Redesigning a minibinder against MntR

The target was the transcriptional regulator MntR from Spirochaetales, or possibly one domain of it.

Target sequence: MTQSLEDYLEMVSFLADEGEVRVTDIAARLDVSKPSVLTALKILEDQSLIKHEHYGLVTLTKTGVARAAEIRERHSLLTNFLHNIVGVSGETAEKDACKMEHLLSDETLKKIKALVKNASVEKSA

Starting binder sequence: NENLSSSQKTDIFVKEFMGKLKKKTKKDIRRLRRKFRRFARIQAKKEGVSHARYAYKEDKRMRNVLKRNFGIKITEEDEEEEEEEEEEEEQ

Computed backbone of the complex, before any changes:
Amino acid sequence: MTQSLEDYLEMVSFLADEGEVRVTDIAARLDVSKPSVLTALKILEDQSLIKHEHYGLVTLTKTGVARAAEIRERHSLLTNFLHNIVGVSGETAEKDACKMEHLLSDETLKKIKALVKNASVEKSA
Amino acid sequence: NENLSSSQKTDIFVKEFMGKLKKKTKKDIRRLRRKFRRFARIQAKKEGVSHARYAYKEDKRMRNVLKRNFGIKITEEDEEEEEEEEEEEEQ
């Protein structure tokens, strides 16, 4: 899934936490045209990640919820690592996590996850 | 400025926009929100960061500045009016 499609799926996930999600909400929040949103939603629906319902309503499928959670968890993991282990400020960690998250291999992410987990255990000890 | 945090840029944007208003009408606030969303898209692209996360986080910051600094709370009715207007344009 492309970085752009991940943005759309993630926005749907954010808005779903607030209530019903409409095509117009997505377009407004991302400052993109409605045709662009409809194109992205069609691709996401073809991947069974969302359902585009009548009256502009958009809902996440169970797979869509899981995929959005993975995207959020990847970002959160990298932010945690950069802030709490590397020691940069929270804002720097957030920005750098965004820049890194699409560049790292699954192997690297797994190793980072292990480091974050081990650091949490040592603090508790 | 390039060295300002995203939150600092949001604060400046909102305060400068609000400072130019004689009255703070609902139409003015909707215009602020629309212009801010465009600003947020441009900033996220410049920073090379997630558009969705930047836009969502900084929208919350903007709402907080409006409430804390100007006593303005975006109501559910205000948001519904925006959604309905966008849907009608789609038709």

All structures and outcomes described here were predicted by computation at the binding interface, not measured.

The first variant carried E83->A in binder helix 4, where the glutamate lay near the target's D25. Compared with the starting binder, it showed a gain in predicted affinity. The alanine only grazed target T24, so the benefit probably came from removing repulsion between negative charges. This variant became the parent sequence, the best design so far and the basis for further changes.

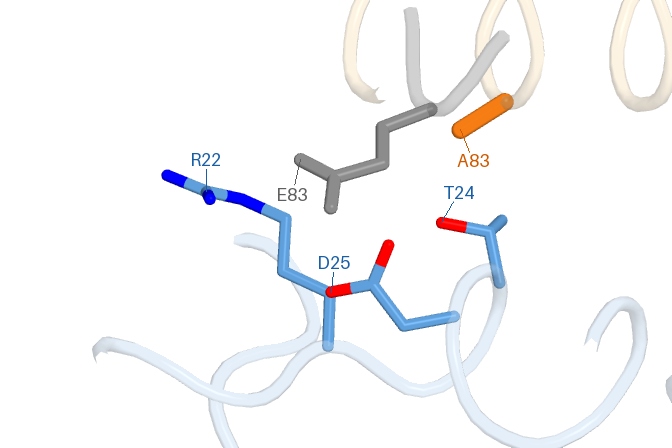
E83->A beside target R22, T24 and D25, with the old side chain gray, the new one orange and target residues blue. Dashes in these pictures mark polar contacts in a single prediction; the text counts only contacts that most of the models share.

R41->Y replaced a helix 2 arginine that lay against target D31, formed a salt bridge with it and hydrogen-bonded to its backbone. The predicted binding outcome, relative to the parent sequence, was a large loss. The binder could no longer be placed reliably. Tyrosine presumably lacked the charge and flexible reach that suited arginine to this aspartate.

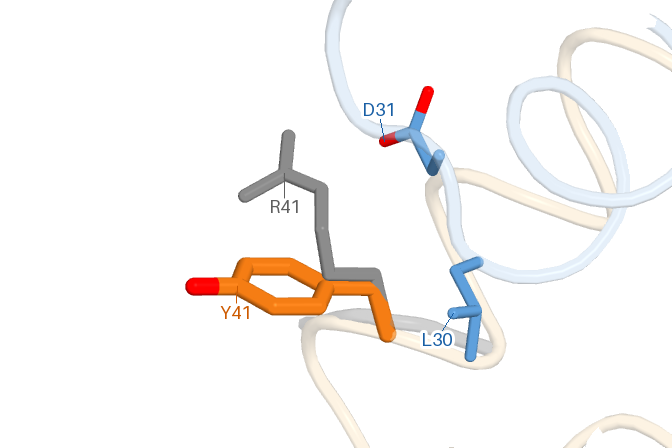
R41->Y beside target L30 and D31.

R41->N, K45->Q and G48->I came together. In the binder, R41 held target D31, K45 had no lasting contact, and the loop residue G48 brushed target C98 and K99. The changes appeared to leave predicted affinity far lower, with no dependable binding arrangement. Losing the arginine may have sufficed, though replacing a flexible glycine could also have strained the loop.

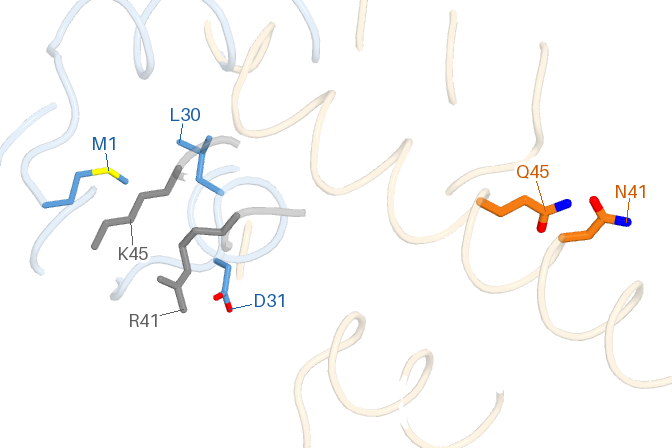
R41->N and K45->Q, overlaid on the parent's pose, with target M1, L30 and D31.

A52->Y enlarged a helix 3 alanine that nestled against target D7 and M11. Compared with the parent sequence, this binder showed a large loss of computed affinity. No convincing complex emerged, suggesting that a space suited to a methyl group could not take an aromatic ring.

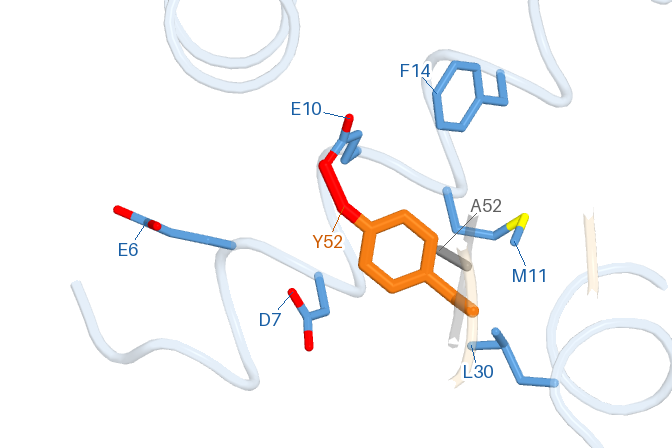
A52->Y among target D7, E10, M11 and F14.

R53->W and D59->Q both altered helix 3. Binder R53 formed salt bridges with target E10 and E101, rested against E10, F14 and H75, and hydrogen-bonded to H75, while binder D59 paired with target R29. The modelled outcome was a large loss against the parent sequence, and the binder's position became uncertain. Both changes removed complementary charges, so either could have been responsible.

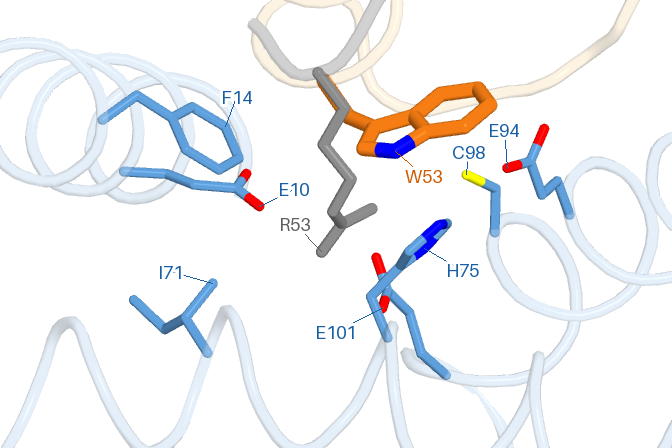
R53->W among target E10, F14, H75 and E101.

E79->K reversed the charge of a helix 4 glutamate that formed a salt bridge with target R29. It seemed to leave predicted affinity lower. The lysine paired with target E18 instead, and binder Y56 lost its contact with target M11. The new salt bridge apparently did not repay what was given up.

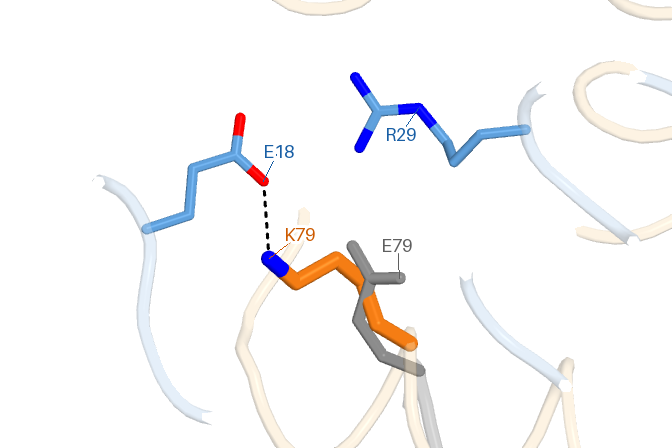
E79->K with target E18 and R29.

Another variant combined R38->Y, K45->Y and S50->Y. Binder R38 had a salt bridge to target D31, K45 had no regular partner, and S50 hydrogen-bonded from the loop to target D7. Relative to the parent sequence, this binder showed a steep drop in predicted affinity and had no well-defined placement. Lost polar contacts or added bulk could explain this, but no single tyrosine could be blamed.

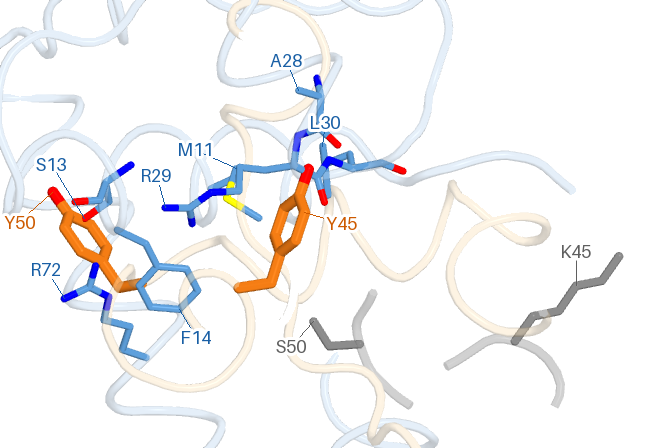
S50->Y and K45->Y, overlaid on the parent's pose, with target M11, F14, R29 and L30.

D28->N in helix 2 and E76->K in helix 4 replaced acidic residues that made no persistent contact with the target. The predicted binding outcome was a gain, and both changes entered the parent sequence. Neither new residue found a steady partner, so the contacts did not explain the result.

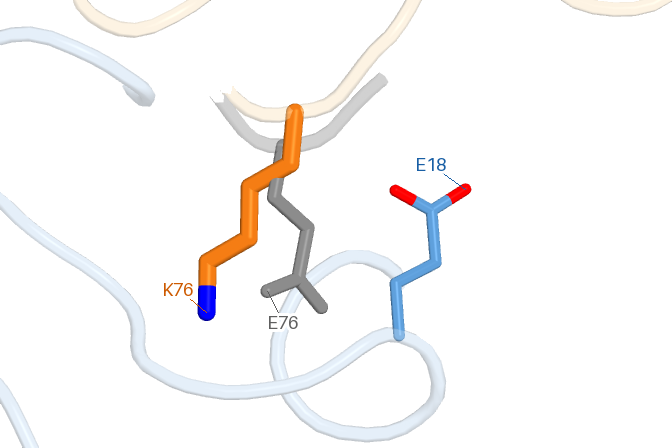
E76->K with target E18.

R37->L and R41->D removed arginines from helix 2. The first leaned on target R29 despite their shared charge, and the second lay against target D31 and bonded to its backbone. The pair appeared to leave computed affinity much lower, and no trustworthy complex was found. An aspartate facing target D31 would plausibly be repelled, masking any relief that the leucine offered.

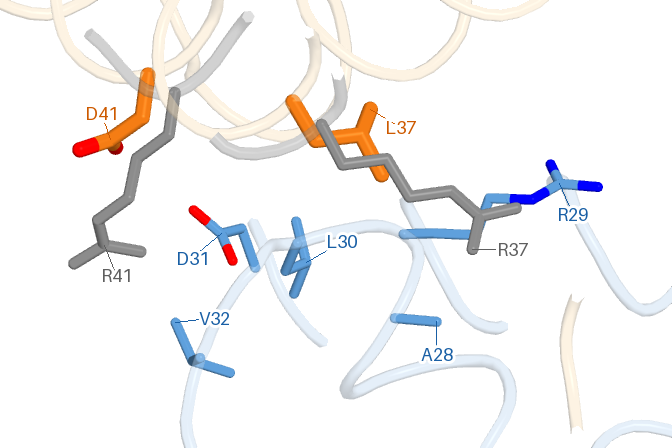
R37->L and R41->D beside target A28, R29 and D31.

I12->K altered a helix 1 residue with no sustained target contact. Compared with the parent sequence, this binder showed essentially unchanged predicted affinity. The lysine likewise engaged nothing on the target, probably because it was too distant, and the change was not kept.

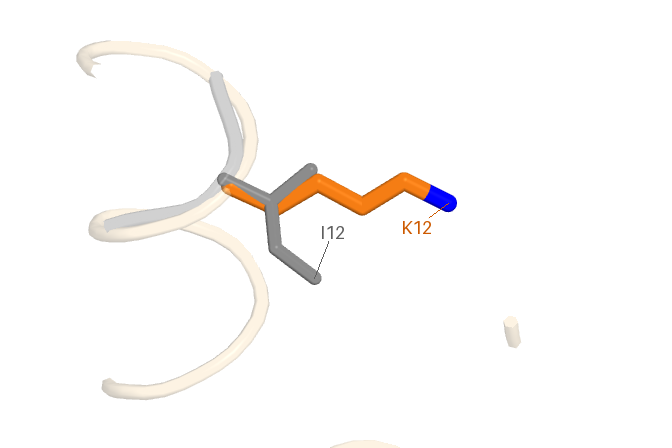
I12->K, with no target residue near enough to be drawn.

S6->Y was paired with R53->N. Binder S6, in helix 1, made a backbone hydrogen bond with target E91, while binder R53 engaged target E10, F14, H75 and E101. The computed binding outcome against the parent sequence was a loss. The tyrosine settled against target K95, which binder V49 no longer touched, and the asparagine kept only a contact with target H75. Binder A52 gained contact with target E10 and binder K57 paired with target E94, but these probably could not replace the arginine's network.

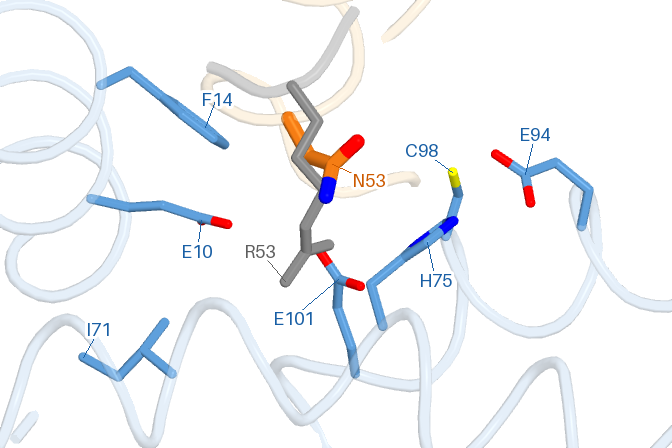
R53->N among target E10, F14, H75 and E101.

A55->I, D59->E and E90->D were tried together. Binder A55 lightly touched target M11 and R29, binder D59 paired with that arginine, and binder E90 skimmed target K34. The changes seemed to leave modelled affinity lower. The isoleucine met target L30, and both acidic replacements kept their partners. Binder K76 gained a hydrogen bond to the backbone of target E18, but binder E79 now lay near that same glutamate. Repulsion or crowding may have contributed, though the contacts gave no clear cause.

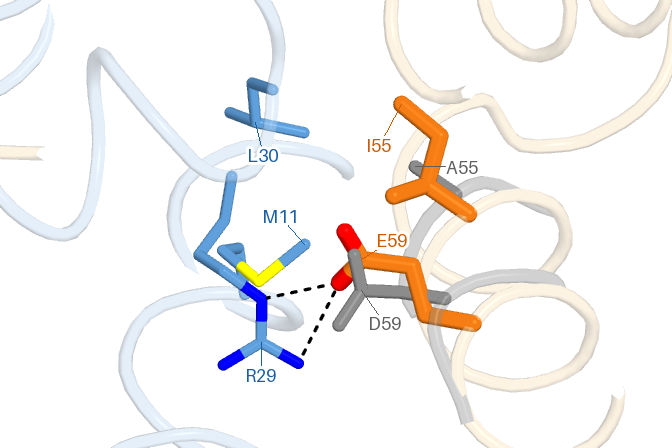
D59->E and A55->I beside target M11, R29 and L30.

K76->E and A83->E restored two starting glutamates in helix 4. The lysine had no stable contact, and the alanine by now rested on target T24. Compared with the parent sequence, this binder showed a loss of predicted affinity. Binder E83 hydrogen-bonded to target T24 but again approached target D25, binder E76 found no partner, and binder E87 lost its salt bridge to target K34. Renewed repulsion would fit the first variant, although position 76 may have contributed.

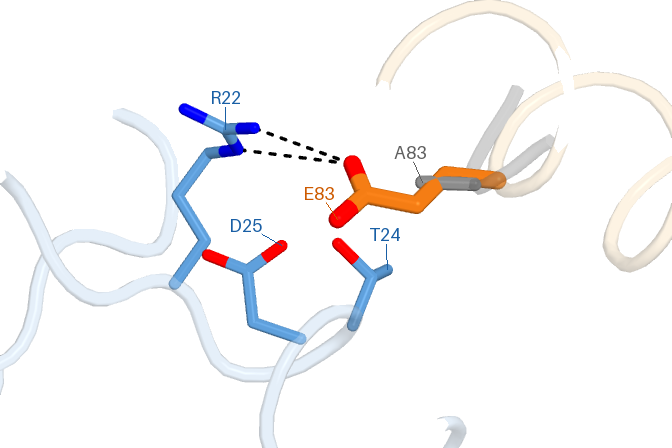
A83->E beside target R22, T24 and D25.

R41->F and E90->W replaced the arginine bonded to the backbone of target D31 and a glutamate just within reach of target K34. The predicted outcome was a large loss relative to the parent sequence, with no settled binding geometry. A phenylalanine side chain cannot donate a hydrogen bond, so losing the arginine was again a likely cause. The tryptophan's share was unknown.

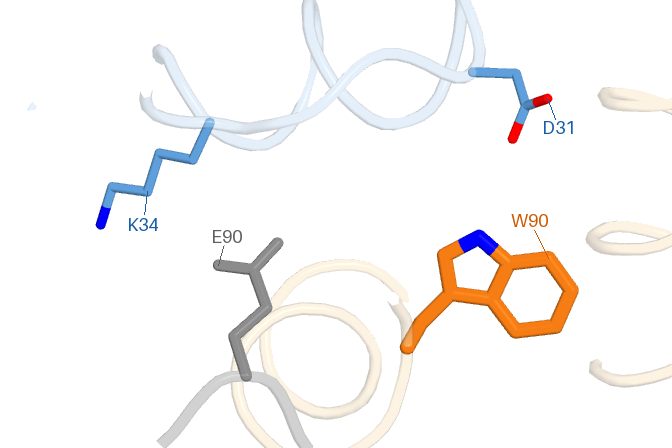
E90->W, overlaid on the parent's pose, with target D31 and K34.

S6->R, R53->M and A55->W changed the serine bonded to target E91, the arginine bridging target E10 and E101, and the alanine near target M11 and R29. They appeared to leave predicted affinity far lower, and the complex could not be modelled with confidence. Methionine offers length without charge and tryptophan may have crowded the interface, but the effects were not separated.

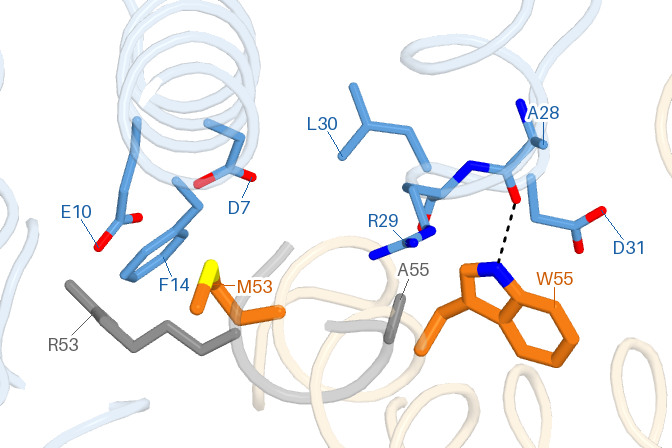
R53->M and A55->W with target E10, F14, R29 and L30.

V49->F, A52->Y and Y56->H were combined. The loop valine lay against target K95 and C98, and the alanine against target D7 and M11. Binder Y56 covered target M11, F14 and E18 and hydrogen-bonded to the last. Against the parent sequence, this binder showed a large loss of expected affinity and no reliable orientation. Since A52->Y had been very damaging alone, the result said little about its companions.

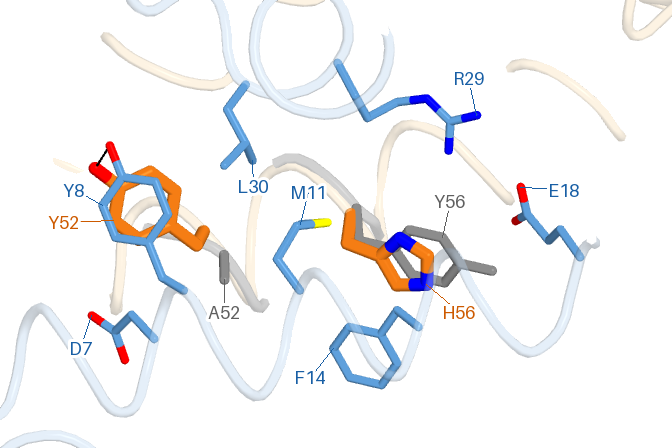
A52->Y and Y56->H with target D7, M11, F14 and E18.

R38->N, H51->N and R63->K also came together. Binder R38 rested on target D31, binder H51 touched target L30 and hydrogen-bonded to its backbone, and binder R63 lay near the similarly charged target R29. The predicted binding outcome was a gain over the parent sequence, and all three changes were kept. Binder N38 hydrogen-bonded to target D31, while binder N51 retained the bond to target L30 and added a backbone hydrogen bond with target D7. Binder K63 remained near target R29, and binder E79 came close to target E18. The new hydrogen bonds plausibly outweighed these like-charge encounters, though no change could be credited alone.

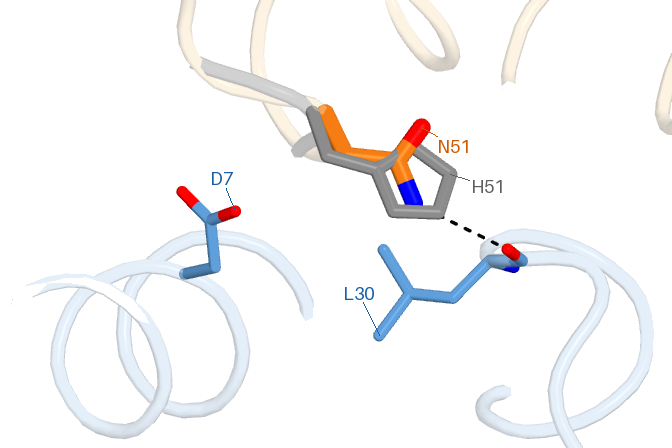
H51->N beside target D7 and L30.

That variant was the best overall, carrying D28->N, R38->N, H51->N, R63->K, E76->K and E83->A. It was predicted to bind far better than the starting design, through a confidently modelled interface.

Final binder sequence: NENLSSSQKTDIFVKEFMGKLKKKTKKNIRRLRRKFRNFARIQAKKEGVSNARYAYKEDKRMKNVLKRNFGIKITKEDEEEEAEEEEEEEQ

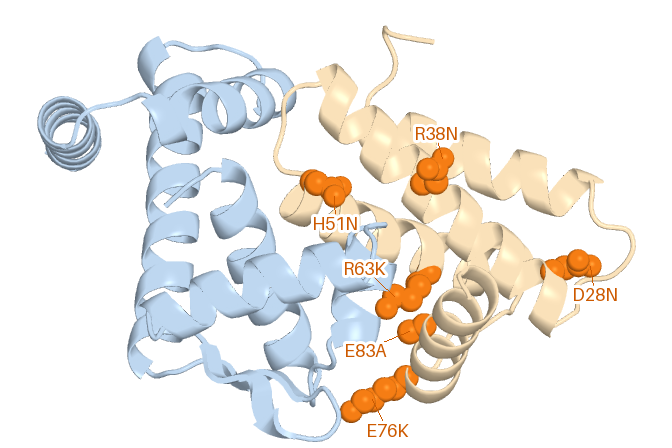
The final complex, with the target pale blue, the binder pale orange and side chains that differ from the start as orange spheres.

For this target, the predictions favored arginine at binder position 41, facing target D31, and a small side chain at 52, against target D7 and M11. They also appeared to favor arginine at 53, between target E10 and E101, although it was only replaced alongside other changes. Around these, the best model placed binder V49 against target K95 and C98, the aromatic binder Y56 over target M11 and F14, and short hydrogen-bonding side chains at 38, 50 and 51. Acidic binder residues met the target's positive charges, with D59 and E79 at target R29, E47 at target K95 and E87 at target K34, while neutral alanine suited position 83 near target D25. The predictions argued against replacing binder R41 or R53, placing a bulky ring at 52, reversing the charge at 79 or returning an acid to 83.